# Shaping a minibinder against an EXLDI protein

The target is an EXLDI protein from the Terrabacteria group, and the sequence used here may represent a single domain. Its binding site combines a set of strands, rich in charged side chains, with a stretch of helices and loops that displays several aromatic rings.

Target sequence: MATKNIYVAEADLHLFDDAAKYAGSVSAAVIQALQDFLSIQRNKSEGYDKIELNLYEKGVRRKVMFYGMKITRVERPADGGIRIDTIYKTAKGQFAVATKVRKELPNWAQGNPHVWENPQSWSYDFWNLGDRVLNVYPDIESLKEKDAYLAECCESSLSEKPYEFLDI

The binder is an 85-residue miniprotein that meets this site with its first two helices and nearby loops.

Starting binder sequence: SKLTYKEIPEAILKQAEKIINEIIDILKSGKKVDEEKLEIAEKILRHVDEIIENADILDVDDDLLKRAKKAKKILENLLEEAKKQ

Co-folded model of the target and the binder:
């Protein structure tokens, strides 16, 4: 058992008591914080980026964050627009699938380019883009069970040959 | 022809950069920014926020997203400064 001494600014002293409430002790809180910090540094050195997503489901907005690498983005036709699935490989080896439907642009937004030169006329209704959800799968087999096409796209994107040779 | 989802964020950011320059010029001249211009700037800022929030669905690339975050920061600072006058 060893003791470590650190200097703490007066404004920061409360952090120790506040964190200890969640971790059960000051020592546990500090060790957990150091482990979390080192995990972040390892993720950065391994090429995983901080991914921040704004989710929206049934009127509830959530902002989530994880470390991951974008594998692919798949667009498929959907009722009234385009379904967009963005798949990430997370730092913990899972597959995070961000799904949203992008509705067809309203005529006022796309039909006259000069509308966007007049900010006084802009409407916030444009940003009502529908649900944006995240589903996390522990492995590619779990994703394949749910959506075989997305799993195939992931496998294709992870291959060494992202293009098709045409003998013409 | 019609604008695409990719072109609209660019158009919004052009207006953000325009209003930023206009407000900077007014403040540098020692003049007060009128309320109508502040309201327009706040509206533009709200739309820049939406670009950032919806970057993945709008096909906003990394360069455009960086530009949006920069414009947001500058505009927030300018609006705070202008309201103190």
């Amino acid at each position: 058992m060893a003791t470590k001494n650190i200097y703490v600014a007066e404004a920061d002293l409360h952090l120790f008591d506040d964190a200890a409430k969640y971790a059960g002790s000051v020592s546990a809180a500090v060790i957990q914080a150091l482990q979390d910090f080192l995990s972040i540094q390892r993720n950065k050195s391994e090429g995983y980026d901080k991914i921040e997503l704004n989710l929206y489901e049934k009127g509830v907005r959530r902002k989530v964050m994880f470390y991951g690498m974008k594998i692919t983005r798949v667009e498929r036709p959907a009722d009234g627009g385009i379904r967009i699935d963005t798949i990430y490989k997370t730092a913990k080896g899972q597959f995070a699938v961000a799904t949203k439907v992008r509705k067809e642009l309203p005529n006022w937004a796309q039909g006259n380019p000069h509308v966007w030169e007049n900010p006084q006329s802009w409407s916030y209704d444009f940003w009502n883009l529908g649900d944006r959800v995240l589903n996390v799968y522990p492995d590619i087999e779990s994703l394949k069970e749910k959506d075989a096409y997305l799993a195939e796209c992931c496998e294709s994107s992870l291959s060494e040959k992202p293009y098709e040779f045409l003998d013409i | 022809s019609k604008l695409t989802y990719k072109e609209i964020p660019e158009a919004i950011l052009k207006q953000a950069e325009k209003i930023i320059n206009e407000i900077i010029d007014i403040l540098k001249s020692g003049k007060k920014v009128d309320e109508e211009k502040l309201e327009i700037a706040e509206k533009i800022l709200r739309h820049v926020d939406e670009i950032i929030e919806n970057a993945d669905i709008l096909d906003v690339d990394d360069d455009l997203l960086k530009r949006a975050k920069k414009a947001k920061k500058i505009l927030e600072n300018l609006l705070e400064e202008a309201k103190k006058q």

The structures and binding outcomes described here are all predictions, with no measured affinities behind them. Each variant is made from the best design so far, called the parent, and compared with it. Changes are always in the binder.

## 1. K2R, Q15L and D59T

Binder K2 rests against target Q110, binder Q15 lies against target E117, P119 and W122, and binder D59 forms salt bridges with target R73 and R102. What happens with K2R, Q15L and D59T together?

Prediction: The combination is computed to be strongly unfavorable, and the starting design remains the parent. The variant has no reliable bound position. Losing the negative charge beside the target's arginines is a plausible cost, but no change is tested alone.

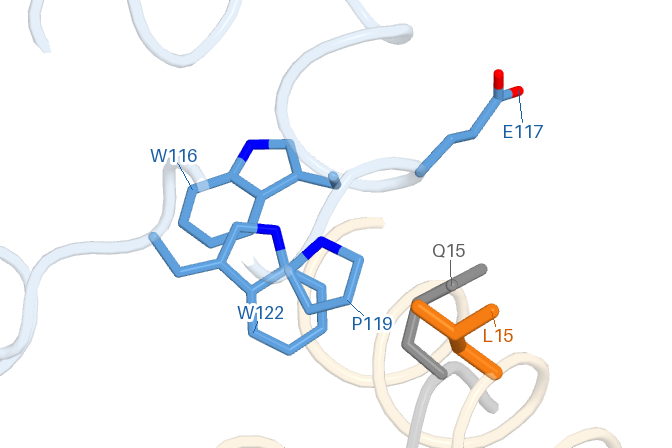
Binder change Q15L beside target W116, E117, P119 and W122, with the old side chain gray, the new one orange and the target's residues blue. Each close-up shows one of several predicted models, with close polar atoms joined by dashes; the discussion ignores those that don't recur across predictions.

## 2. L3I, I44A and E53Q

Binder L3 makes a backbone-to-backbone hydrogen bond with target Q110 and touches target P113. Binder I44 meets target P119 and W122, while binder E53 hydrogen-bonds through its backbone to target N54. How do L3I, I44A and E53Q fare?

Prediction: They are predicted to be neutral and are not kept. Binder I3 retains the backbone bond and trades target P113 for W116, and binder Q53 still bonds to target N54. Binder A44 only grazes target W122, which suggests that bulk at position 44 is not essential.

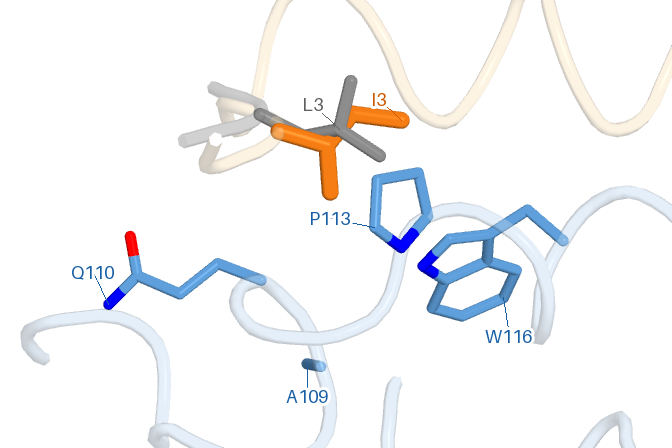
Binder change L3I beside target A109, Q110, P113 and W116.

## 3. L3V and E50V

Binder L3 sits against target Q110 and P113, and binder E50, on the second helix, leans on target W127. Does a shorter, branched side chain matter in L3V and E50V?

Prediction: The pair is computed to make little difference, so the parent stays. Both valines preserve those contacts, and binder V3 also reaches target W116. The charge at position 50 appears dispensable in this parent.

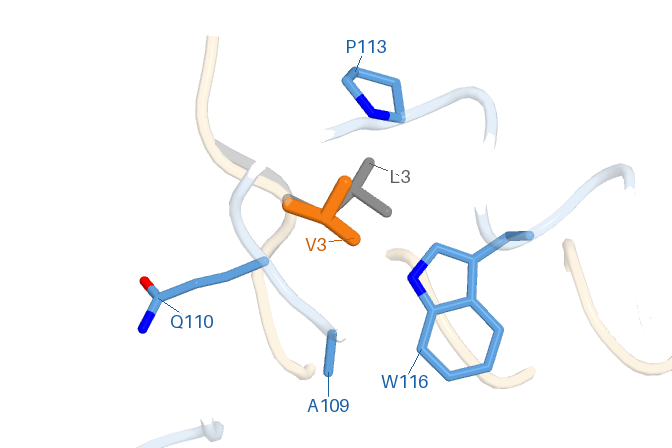
Binder change L3V with target A109, Q110, P113 and W116.

## 4. L3V, E36F and E50Q

Binder E36 hydrogen-bonds to target Q120, binder L3 touches target Q110 and P113, and binder E50 touches target W127. What follows from L3V, E36F and E50Q?

Prediction: This variant is also predicted to be neutral and is set aside. Binder V3 behaves as before, F36 rests on target Q120 without the hydrogen bond, and binder Q50 gains a bond to target Y124. The gains and losses may cancel, or each may be small.

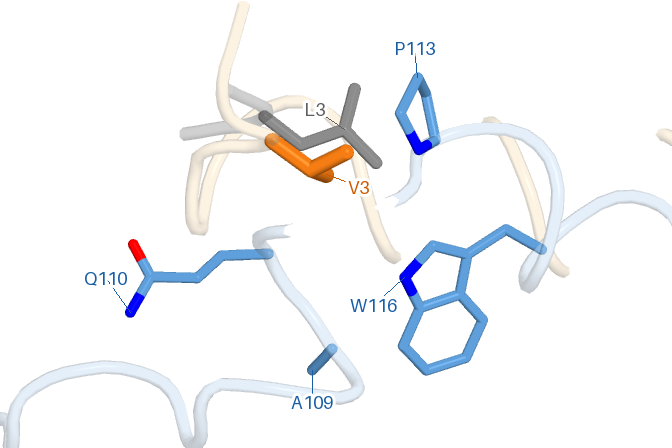
The binder's L3V change near target Q110, P113 and W116.

## 5. I40H and K43L

Binder I40 lies against target P119 and Q120. A helical turn away, binder K43 touches target W122 and hydrogen-bonds to the backbone of target Q120 and W122. What do I40H and K43L do?

Prediction: Together they are predicted to be strongly deleterious, and the parent stands. No dependable complex emerges. Leucine's side chain cannot donate hydrogen bonds to backbone carbonyls as lysine's does, a likely cost, although the histidine may contribute.

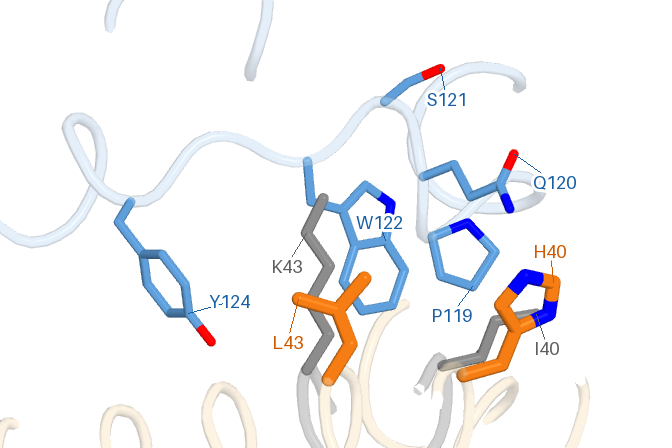
Binder changes K43L and I40H beside target P119, Q120, W122 and Y124.

## 6. L3W and I40H

Binder L3 pairs its backbone with that of target Q110, and binder I40 contacts target P119 and Q120. What if I40H comes with L3W?

Prediction: The result is computed to be unfavorable, and neither change is kept. Binder H40 preserves its contacts and adds a hydrogen bond to target Q120. Binder W3 meets target P113 and W116, but the backbone bond is gone, and binder K2 also leaves target Q110. The large ring may displace this loop. The milder setback than in variant 5 also casts suspicion on K43L there.

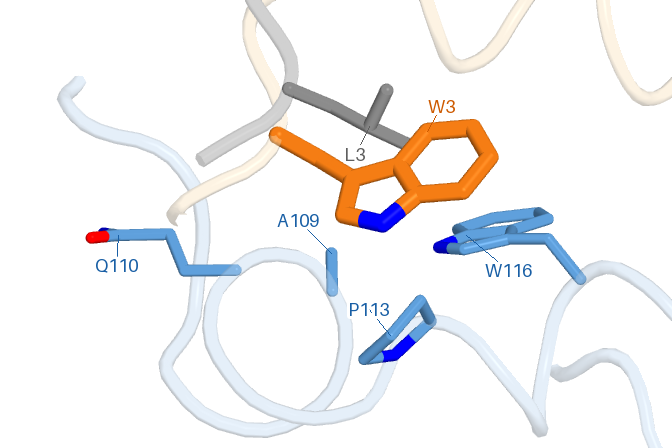
Binder change L3W beside target A109, Q110, P113 and W116.

## 7. Y5F, I12Q and I57V

Binder Y5 touches target R102, K103 and L105, bonding to the K103 backbone. Binder I12 sits among target W116, W122 and W127, and binder I57 meets target K100, R102 and L129. How does the interface respond to Y5F, I12Q and I57V?

Prediction: The set is predicted to be beneficial, and this variant becomes the parent. Binder F5 gives up target K103 and reaches W127. Binder Q12 stays among the tryptophans and hydrogen-bonds to target W127, while binder V57 meets target I84 and K100 and keeps its backbone bond to target R102. Binder I8 and P9 now touch target W127 too. Closer enclosure of that ring may explain the gain, though no single change can take the credit.

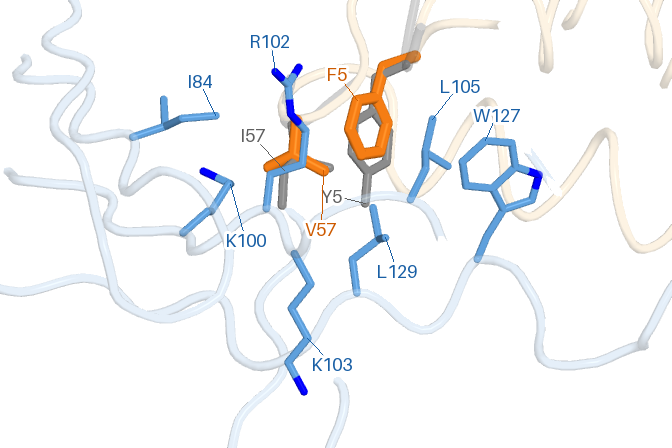
Binder changes Y5F and I57V with target I84, K100, R102, L105 and W127.

## 8. F5W, Q12V and K43S

Binder F5 now contacts target R102, L105 and W127, binder Q12 bonds to target W127, and binder K43 bonds to the target backbone at Q120 and W122. Where do F5W, Q12V and K43S lead?

Prediction: They are computed to be strongly unfavorable and are dropped. Binder W5 spreads onto target F126 and L129 and bonds to the target K103 backbone. However, binder V12 loses target W127, and binder S43 merely brushes target P119. The added aromatic surface apparently cannot make up for the lost hydrogen bonds.

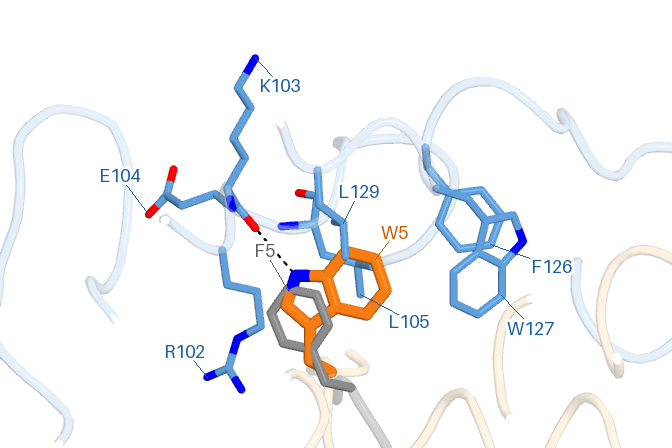
Binder change F5W among target R102, K103, L105, F126, W127 and L129.

## 9. K43E, D56Q and D59N

Binder K43 bonds to the target backbone, while binder D56 and D59 form salt bridges with target K100 and R102, respectively. What is the effect of altering these charges with K43E, D56Q and D59N?

Prediction: The effect is predicted to be strongly deleterious, leaving the parent in place. The binder cannot be placed with confidence. Glutamate is a poor partner for backbone carbonyls and neutral amides cannot form salt bridges, so either region could be responsible.

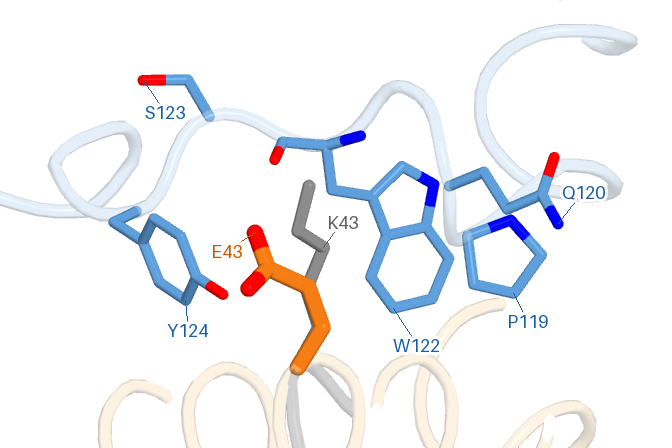
Binder change K43E, with the variant overlaid on the parent's pose, beside target P119, Q120, W122 and Y124.

## 10. Q12R and D56E

Binder Q12 nestles among target W116, W122 and W127. Binder D56 pairs with target K100 and bonds through its backbone to target R73. What comes of lengthening both with Q12R and D56E?

Prediction: This pair is computed to be highly unfavorable and is discarded. There is no trustworthy bound structure to inspect. Arginine may be too long or too charged for the aromatic cluster, and glutamate may upset the salt bridge's geometry.

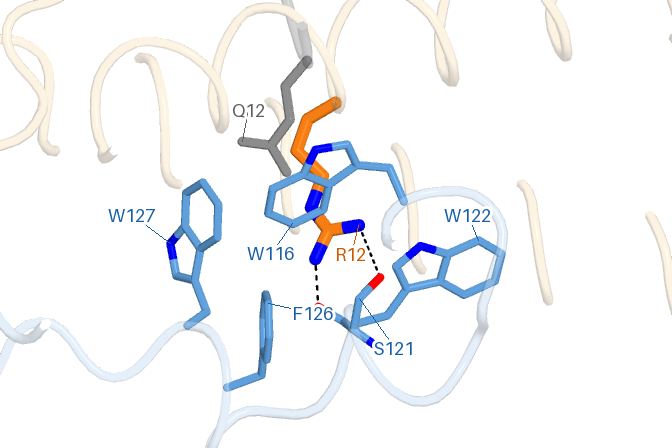
Binder change Q12R among target W116, W122, F126 and W127.

## 11. H47L and E50M

Binder H47 touches target W122 and bonds to the target S123 backbone. Binder E50 lies on target W127 and forms a salt bridge with target R61. How do the hydrophobic replacements H47L and E50M compare?

Prediction: They are predicted to be strongly deleterious, so the parent is retained. No convincing binding arrangement appears. Since position 50 tolerates valine and glutamine in the earlier parent, losing the ring at 47 is the likelier cause, though it is not isolated.

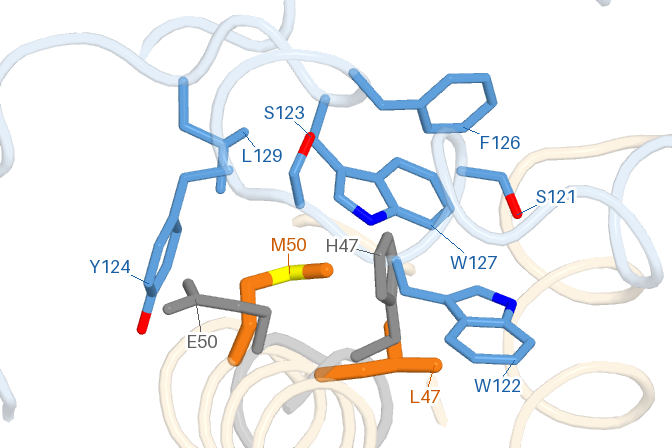
Binder changes H47L and E50M beside target W122, S123, Y124 and W127.

## 12. I8L and E53Q

Binder I8 fits against target L105, A109, W116 and W127, and binder E53 hydrogen-bonds to target N54. What should we expect from I8L and E53Q?

Prediction: The variant is computed to be strongly unfavorable and goes no further. Its placement on the target is uncertain, so contacts cannot explain the result. E53Q also appears in neutral variant 2, hinting that isoleucine's particular shape matters at position 8.

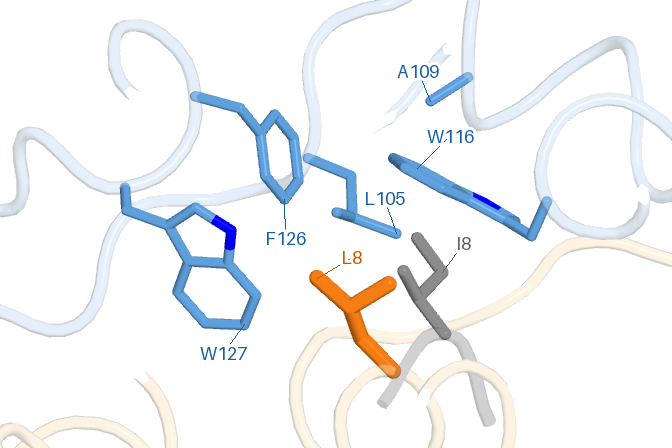
Binder change I8L among target L105, A109, W116, F126 and W127.

## 13. E53L

Binder E53 faces the target's strands, where it hydrogen-bonds to target N54. What does E53L do alone?

Prediction: This change is computed to be favorable and joins the parent. Binder L53 lies against target E52 and N54, and its backbone bonds to target R132. Leucine probably covers the strand surface better, while removing a negative charge near target E52. Even polar side chains offer carbon atoms for a hydrophobic neighbor to rest on.

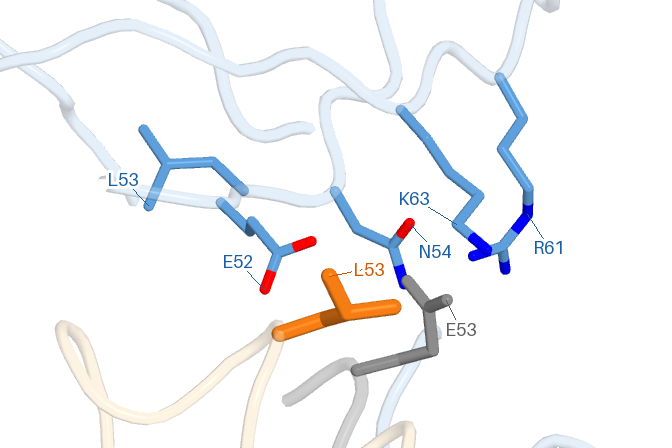
Binder change E53L facing the target's E52, L53, N54, R61 and K63.

## 14. R46Q, H47P and E50D

Binder R46 touches target Y124, and binder H47 engages target W122 and S123. Binder E50 now bonds to target N54 while contacting target W127. How do R46Q, H47P and E50D play out?

Prediction: The three together are predicted to be highly deleterious and are not adopted. Binder Q46 scarcely reaches target W122, binder P47 still touches it, and binder D50 sits near the like-charged target D125. Binder Q12, Q15 and E36 also lose contacts. Proline lacks the backbone NH that a helix needs, so distortion of the second helix is a reasonable explanation.

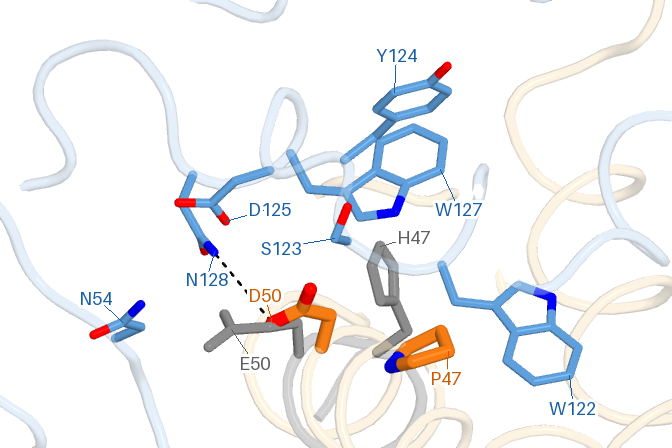
Binder changes E50D and H47P near target W122, Y124, D125 and W127.

## 15. H47F and E50D

Again, binder H47 meets target W122 and S123, and binder E50 meets target N54 and W127. What happens when E50D is paired with H47F?

Prediction: This pairing is predicted to be beneficial, and both changes are carried forward. Binder F47 loses the hydrogen bond but lies against target W122, S123 and Y124. Binder D50 keeps target W127 and bonds to target N128. A flat ring seems to suit this aromatic patch better than leucine or proline, although either change could supply the gain. E50D alone is thus unlikely to explain variant 14.

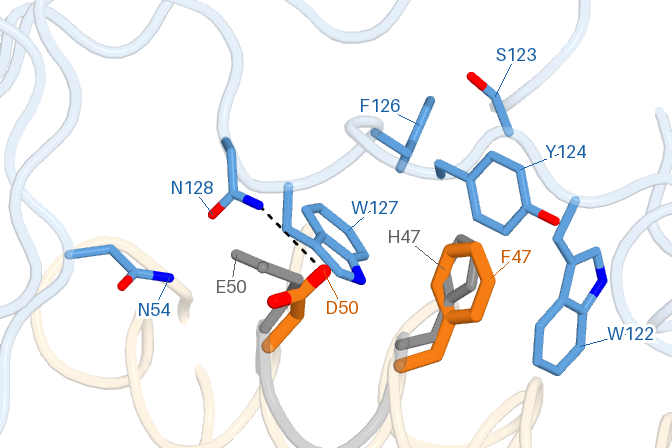
Binder changes H47F and E50D beside target W122, S123, Y124, W127 and N128.

## 16. L27K

Binder L27, on the first helix, makes no lasting contact with the target. What is the consequence of L27K?

Prediction: The change is computed to be strongly unfavorable, and the parent stays. Binder K27 does not engage the target either, yet binder Q12 loses its bond to target W127, and binder K43 and R46 lose touch with target P119 and Y124, respectively. The effect looks indirect: leucine may support the helix packing that positions these residues.

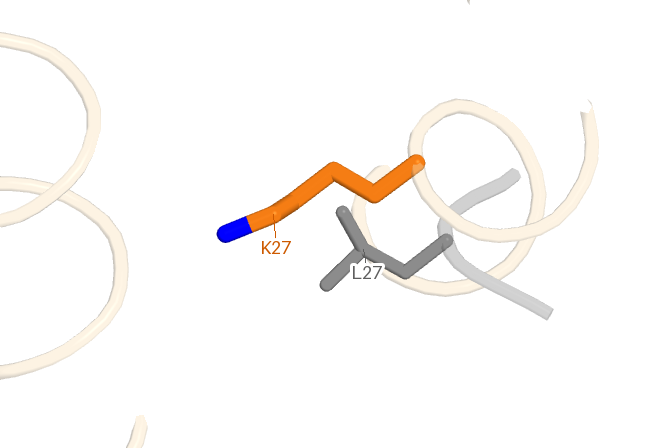
Binder change L27K, with no target residue near enough to be drawn.

## The resulting design

The best design is variant 15, which carries Y5F, I12Q, H47F, E50D, E53L and I57V. It is predicted to bind far better than the starting design, and its interface is modelled with confidence.

Final binder sequence: SKLTFKEIPEAQLKQAEKIINEIIDILKSGKKVDEEKLEIAEKILRFVDDIILNADVLDVDDDLLKRAKKAKKILENLLEEAKKQ

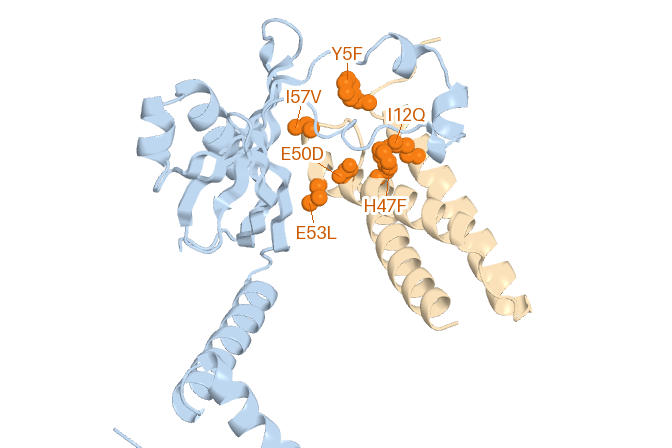
The whole final complex, with the target pale blue, the binder pale orange and the side chains that differ from the start as orange spheres.

## What does this target want from a binder?

The predictions favor a close fit around target W116, W122, Y124 and W127. On the binder, that means phenylalanine at 5 and 47, isoleucine at 8, and a glutamine at 12 that can hydrogen-bond to target W127. They also favor lysine at 43 to reach the target backbone. Much of this evidence comes from combined changes, so individual contributions remain inferred.

Toward the target's strands, the favored binder has a hydrophobic leucine at 53, a compact valine at 57, and aspartates at 56 and 59 facing basic residues. Aspartate at binder position 50 can bond to target N128. At binder position 3, leucine, isoleucine and valine all preserve the backbone pairing with target Q110, while binder positions 36 and 44 appear more forgiving.

The predictions argue against a bulky ring at binder position 3, arginine at 12, replacing lysine 43, leucine or proline at 47, and removing the acidic groups at 56 and 59. They also favor keeping leucine at 27, where a charge appears to disturb the interface from a distance.